# Nanobody design against CowN

The target is the bacterial N(2)-fixation sustaining protein CowN.

Target sequence: MTRPNLHPDAANARYISFKDLDCDGNARLVMNLIEEFTADPAQKSPFWDYFLGKRNPKSGPKPDDLFLIHANINQIRELFEECGDDEAQDLLTWVEEACC

Starting nanobody (VHH), numbered sequentially along the chain: QVQLQESGGGLVQAGGSLRLSCAASGSVSSLEAVDWDRQAPGKQRELVATIFSDGSTNYADSVKGRFTISRDNAKNTVYLQMNSLKPEDTAVYYCNAFILTTSGEKEFYWGQGTQVTVSS

All structures and outcomes here were computed, and none has been tested experimentally.

## CDR3 and CDR2 at the Lys58 loop and Tyr50 helix

Round 1 changed the nanobody's glutamate 107 to aspartate. This CDR3 glutamate lay against Lys58, in a target loop, and formed a salt bridge with it. The result was a large predicted gain, and the variant became the baseline.

Asp107 still touched Lys58 but hydrogen-bonded to its backbone instead. New salt bridges joined the nanobody's Glu105 to Lys58 and its framework Asp37 to the target's Lys54, while its Phe98 reached the target's Gly53. The nanobody's Phe108 gave up Gly53, Pro57 and a backbone hydrogen bond to Lys58. The shorter acid probably let CDR3 settle into a position with better charge pairing overall.

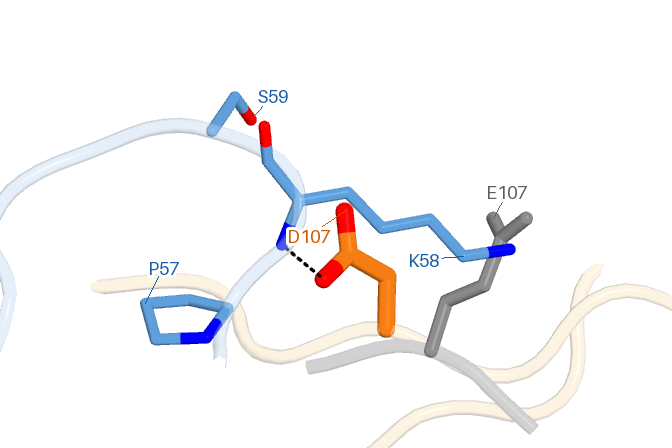
Glutamate 107 to aspartate beside the target's Pro57, Lys58 and Ser59, with the old side chain in gray, the new one in orange and target residues in blue. These views use one predicted model apiece and draw its polar contacts as dashes; a bond that most other predictions lack is treated as absent in the text.

Round 2 changed lysine 106 to glutamine, replacing a CDR3 residue that formed a salt bridge with the target's Asp49. The calculation showed no real difference, and the baseline stayed. Gln106 only grazed the target's Lys58, while the nanobody's Phe108 regained contact with Gly53. The lost bridge apparently contributed little, as is common for charge pairs exposed to water.

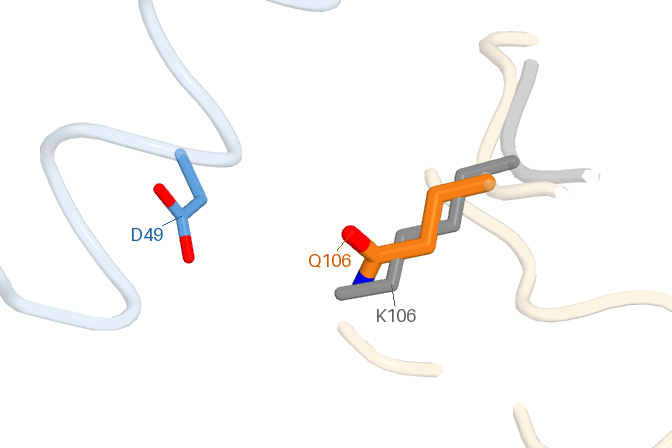
Lysine 106 to glutamine, with the target's Asp49.

Round 3 combined phenylalanine 52 to isoleucine with lysine 106 to glutamine. Phe52, in CDR2, rested against the target's helical Pro46, Phe47 and Tyr50, and Lys106 paired with Asp49. The calculation favored this variant, and both substitutions entered the baseline.

Ile52 touched the same residues as the phenylalanine, and the changes around Gln106 repeated those of round 2. Since the glutamine alone had been neutral, the gain probably came from the isoleucine. A compact, branched side chain may fit this nonpolar patch more comfortably, though the contacts themselves did not explain the difference.

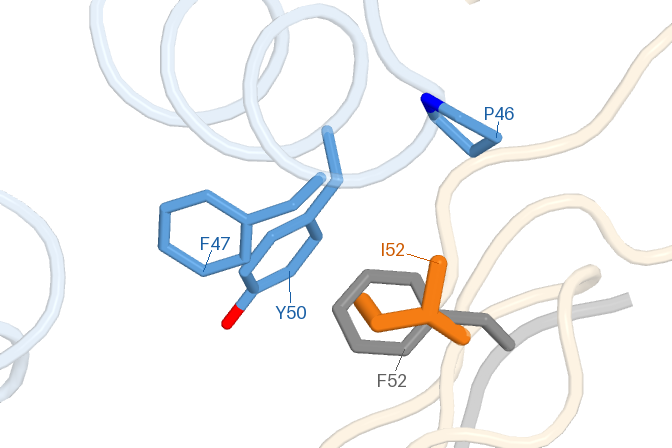
Phenylalanine 52 to isoleucine, with the target's Pro46, Phe47 and Tyr50.

## CDR3 along the helix face

Round 4 changed phenylalanine 98 to arginine. The CDR3 ring lay across the target's Asp49, Tyr50 and Gly53. A large predicted loss followed, and the substitution was dropped. The nanobody could no longer be placed reliably, leaving no contacts to interpret. Although the acidic Asp49 was close, a long, charged side chain was probably a poor replacement for a nonpolar one against this helix.

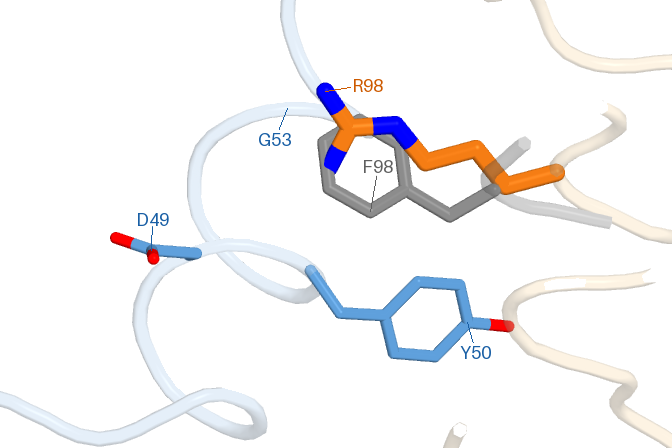
Phenylalanine 98 to arginine, with the target's Asp49, Tyr50 and Gly53.

In round 5 the substitution was phenylalanine 108 to histidine, at a CDR3 position covering the target's Tyr50, Gly53 and Lys54. It was strongly disfavored by the calculation and was not kept. No dependable binding arrangement emerged. Glycine leaves a flat spot on a helix that a phenyl ring can cover, and the smaller, more polar imidazole may have done that poorly.

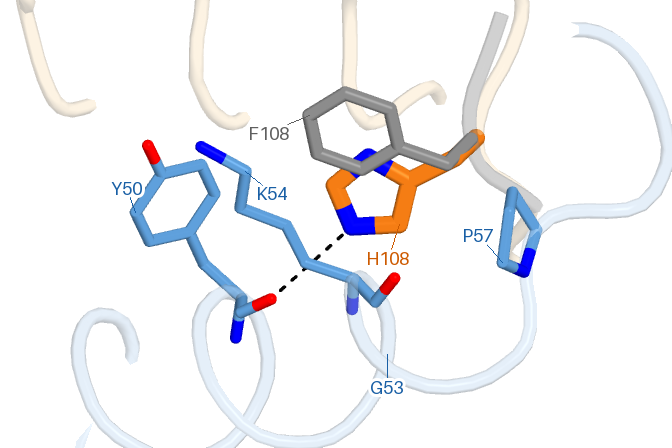
Phenylalanine 108 to histidine, with the target's Tyr50, Gly53, Lys54 and Pro57.

Round 6 changed phenylalanine 98 to tryptophan, again replacing the ring over the target's Asp49, Tyr50 and Gly53. The predicted loss was large, so Phe98 stayed. Trp98 touched Tyr50 and Gly53 but not Asp49. The nanobody's Asp107 gained a hydrogen bond to Ser59, while its framework Trp110 lost the target's Lys54 and Pro63. The bulkier ring may have pushed the neighboring surfaces out of alignment.

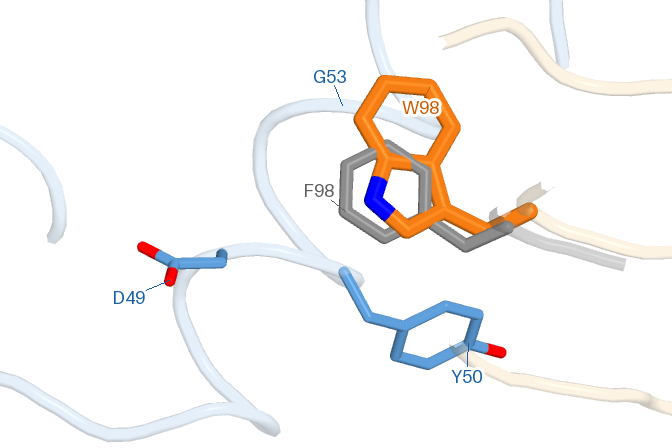
Phenylalanine 98 to tryptophan, with the target's Asp49, Tyr50 and Gly53.

Round 7 tried phenylalanine 98 to asparagine at the same contact with Asp49, Tyr50 and Gly53. The calculation weighed heavily against it, and the baseline was unchanged.

Asn98 made no consistent contact with the target. The nanobody's Gln106 and Asp107 gained hydrogen bonds to Lys58 and Ser59 respectively, but Glu105 lost its salt bridge and Trp110 came away from Lys54 and Pro57. A small polar amide probably left the helix uncovered, and extra bonds to the loop did not compensate.

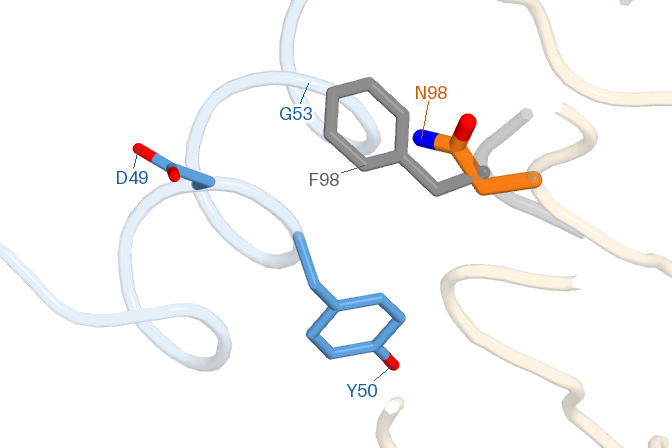
Phenylalanine 98 to asparagine, with the target's Asp49, Tyr50 and Gly53.

## CDR3 at the loop and the adjoining helix

Round 8 changed glutamate 105 to tyrosine, replacing the CDR3 acid that paired with the target's Lys58. The prediction was about level with the baseline, which was retained. Tyr105 lay against Lys58, the backbone of the nanobody's Gln106 hydrogen-bonded to that lysine, and Asp107 bonded to the target's Ser59. Lysine offers a hydrocarbon stem as well as a charge, so ring contact and the added bonds may have offset the missing bridge.

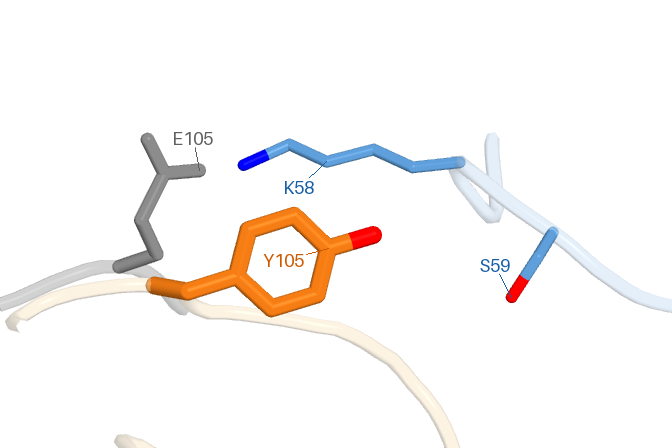
Glutamate 105 to tyrosine, with the target's Lys58 and Ser59.

Round 9 paired phenylalanine 98 to tyrosine with phenylalanine 108 to methionine. Both rings touched the target's Tyr50 and Gly53, with Phe98 also reaching Asp49 and Phe108 reaching Lys54. Together the substitutions produced a large predicted loss, and neither was kept.

Tyr98 lost Asp49 and Met108 lost Gly53. The nanobody's Trp110 left Pro63, although Asp107 gained hydrogen bonds to Ser59. Either the added hydroxyl or the loss of a flat ring could have disturbed the fit, and this round could not separate them.

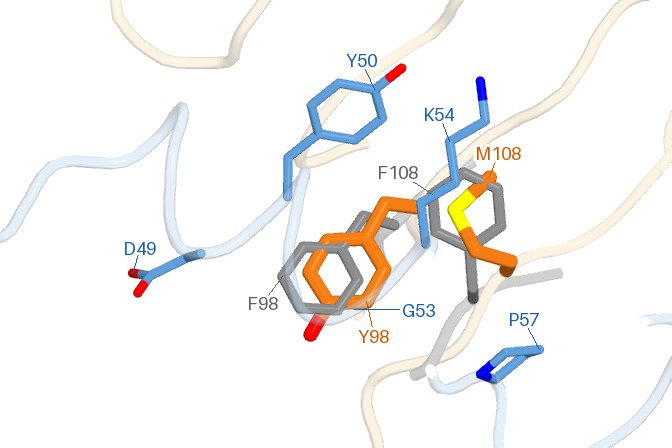
Phenylalanine 108 to methionine and phenylalanine 98 to tyrosine, with the target's Asp49, Tyr50, Gly53, Lys54 and Pro57.

## Around the target's Tyr50

Round 10 combined alanine 33 to tryptophan in CDR1 with aspartate 54 to isoleucine in CDR2. Ala33 touched the target's Tyr50, and the nanobody's Asp54 touched Pro46. The pair was strongly disfavored by the calculation and was set aside. The model gave no trustworthy placement. Crowding by a tryptophan where only a methyl group had sat is plausible, but the isoleucine could also have been responsible.

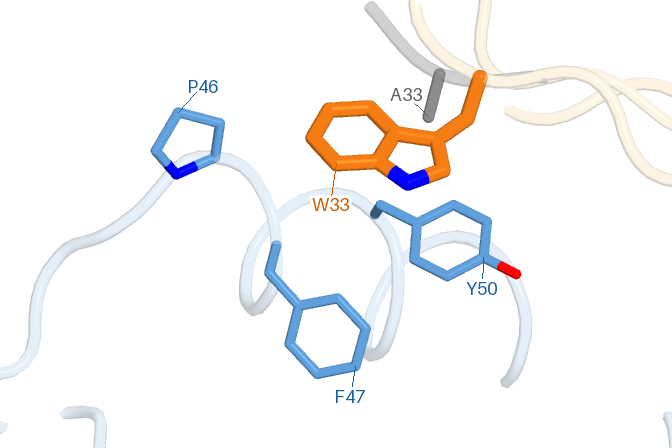
Alanine 33 to tryptophan, with the target's Pro46, Phe47 and Tyr50.

Round 11 changed the nanobody's threonine 50 to valine, at a CDR2 position in contact with the target's Tyr50. The calculation was essentially indifferent, and the threonine stayed. Val50 made the same contact. The two side chains have similar shapes, so the threonine's hydroxyl seemed to matter little.

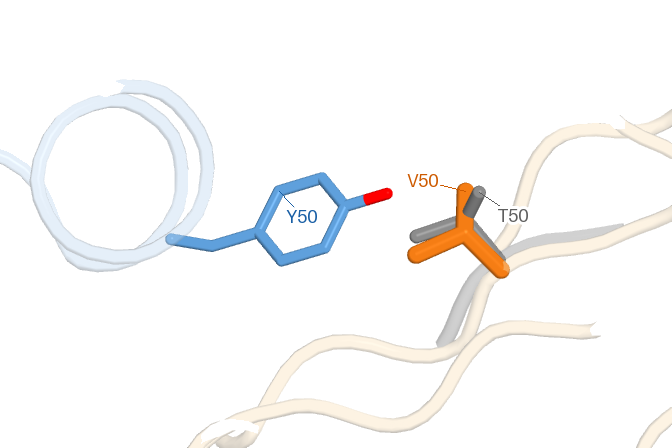
Threonine 50 to valine, with the target's Tyr50.

Round 12 changed phenylalanine 98 to leucine, replacing the ring against the target's Asp49, Tyr50 and Gly53. There was no clear predicted change, so the baseline kept Phe98. Leu98 touched only Asp49, yet did far better than arginine, tryptophan or asparagine had. This suggested that the position needed a nonpolar side chain of moderate size, with aromaticity optional.

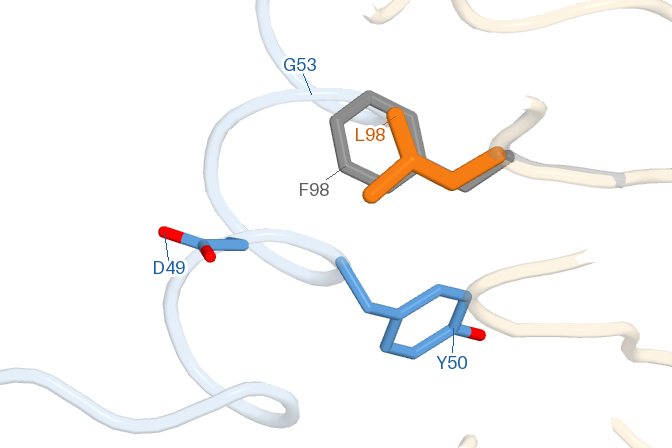
Phenylalanine 98 to leucine, with the target's Asp49, Tyr50 and Gly53.

## CDR2 and its CDR3 partners

Round 13 changed the nanobody's threonine 50 to tryptophan. The threonine's only target contact was Tyr50. This brought a predicted gain, and the variant became the baseline.

Trp50 kept that contact, extended to the target's Phe47 and Gln75, and hydrogen-bonded to Asn72. The indole probably filled space that neither threonine nor valine could reach, offering a broad face to the aromatic residues and an NH group to a polar neighbor.

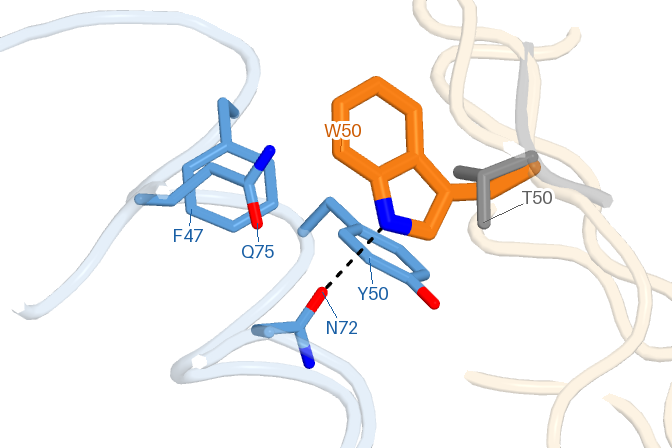
Threonine 50 to tryptophan, with the target's Phe47, Tyr50, Asn72 and Gln75.

Round 14 combined serine 53 to methionine in CDR2 with glutamate 105 to aspartate in CDR3. Ser53 only brushed the target's Pro46, while Glu105 formed a salt bridge with Lys58. The prediction hardly moved, and neither substitution was carried forward. Met53 made fuller contact with Pro46, whereas the shorter Asp105 lost the bridge and only skimmed Lys58. The effects may have canceled, or both may have been small.

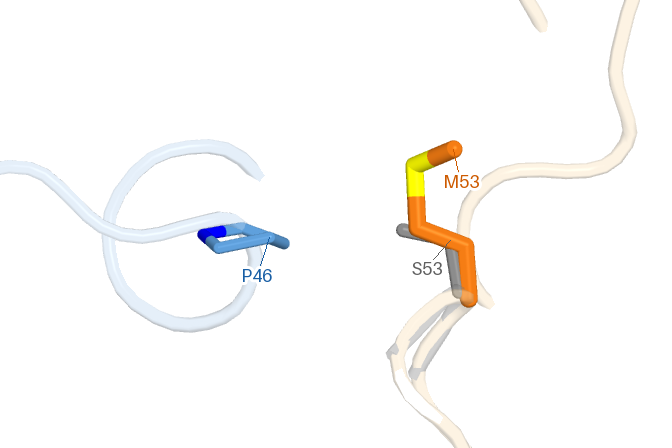
Serine 53 to methionine, with the target's Pro46.

Round 15 paired tryptophan 50 to methionine with phenylalanine 108 to proline. Trp50 contacted the target's Phe47, Tyr50, Asn72 and Gln75, and Phe108 covered Tyr50, Gly53 and Lys54. The calculation strongly disfavored the pair, leaving the baseline in place. No reliable complex was predicted. Both rings were gone, and proline may also have distorted the CDR3 backbone, but the loss could not be assigned to either substitution.

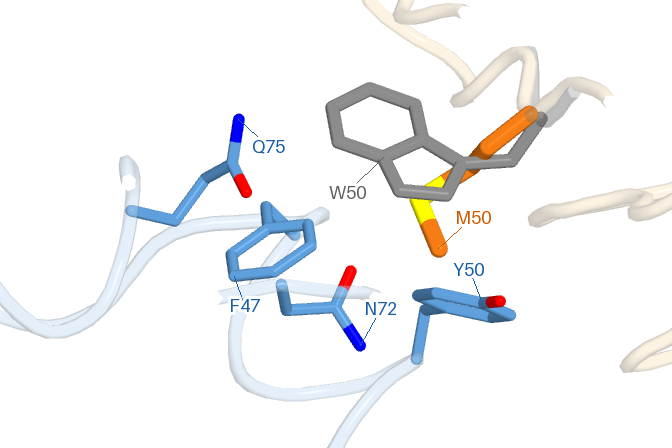
Tryptophan 50 to methionine, with the variant laid onto the earlier design's pose beside the target's Phe47, Tyr50, Asn72 and Gln75.

Round 16 combined tryptophan 50 to threonine with phenylalanine 108 to tyrosine. As before, Trp50 reached the target's Phe47, Tyr50, Asn72 and Gln75, and Phe108 lay over Tyr50, Gly53 and Lys54. The outcome was a large predicted loss, and the variant was discarded.

Its position on the target was uncertain. Reverting to Thr50 presumably gave back the gain of round 13, but the earlier baseline had docked with that threonine and differed from this variant only at position 108. That implicated the tyrosine, whose hydroxyl may have lacked room or a bonding partner.

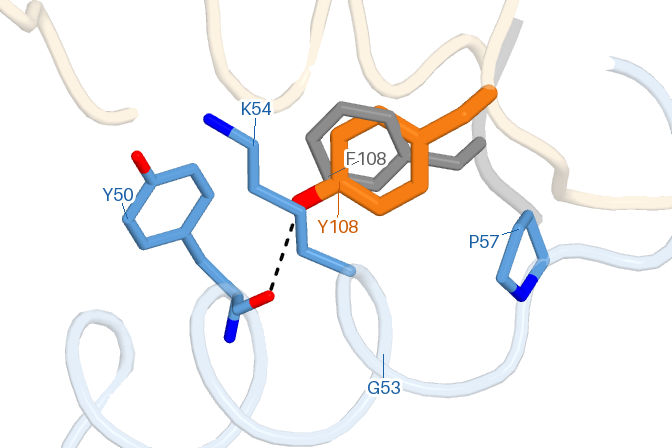
Phenylalanine 108 to tyrosine, with the target's Tyr50, Gly53, Lys54 and Pro57.

## The resulting interface

The best design was the baseline from round 13. It carried threonine 50 to tryptophan, phenylalanine 52 to isoleucine, lysine 106 to glutamine and glutamate 107 to aspartate. It showed a large predicted gain over the starting nanobody, and its interface was modelled with confidence.

Best design: QVQLQESGGGLVQAGGSLRLSCAASGSVSSLEAVDWDRQAPGKQRELVAWIISDGSTNYADSVKGRFTISRDNAKNTVYLQMNSLKPEDTAVYYCNAFILTTSGEQDFYWGQGTQVTVSS

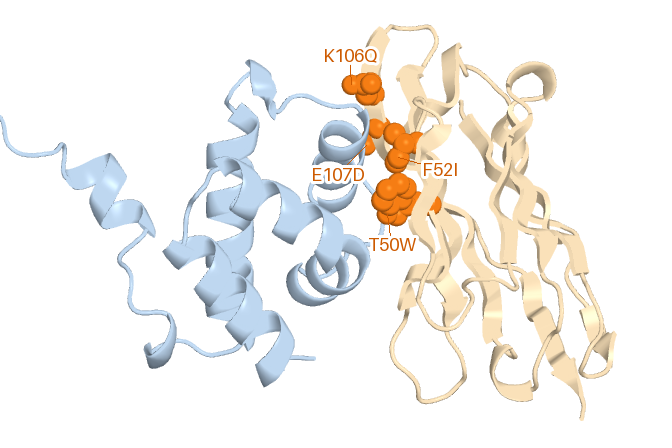
The whole final complex, with the target in pale blue, the nanobody in pale orange and the side chains that differ from the start as orange spheres.

The predictions favored close nonpolar coverage of the target helix around Tyr50. On the nanobody, that meant tryptophan at 50, reaching toward the target's Asn72 and Gln75, and isoleucine at 52 against Pro46 and Phe47. Position 98 accepted phenylalanine or leucine, while phenylalanine remained the preferred residue at 108.

The favored design also met the target's lysines with acids. Asp107 bonded to the backbone of Lys58, and Asp35 and Asp37 paired with Lys54. Asp35 also hydrogen-bonded to the target's Tyr50, framework Leu47 touched Ala71, and Trp110 lay along the loop from Pro57 to Pro63. Substitutions at 35, 37, 47 and 110 were never tried. The salt bridges from positions 105 and 106 could each be given up with little predicted effect.

The calculations argued against charged, small polar or oversized side chains at 98, and against rings bearing polar groups at 108. Tryptophan at 33 and isoleucine at 54 were disfavored as a pair. Extra hydrogen bonds to the target's Ser59 did not rescue any variant predicted to fit the helix poorly.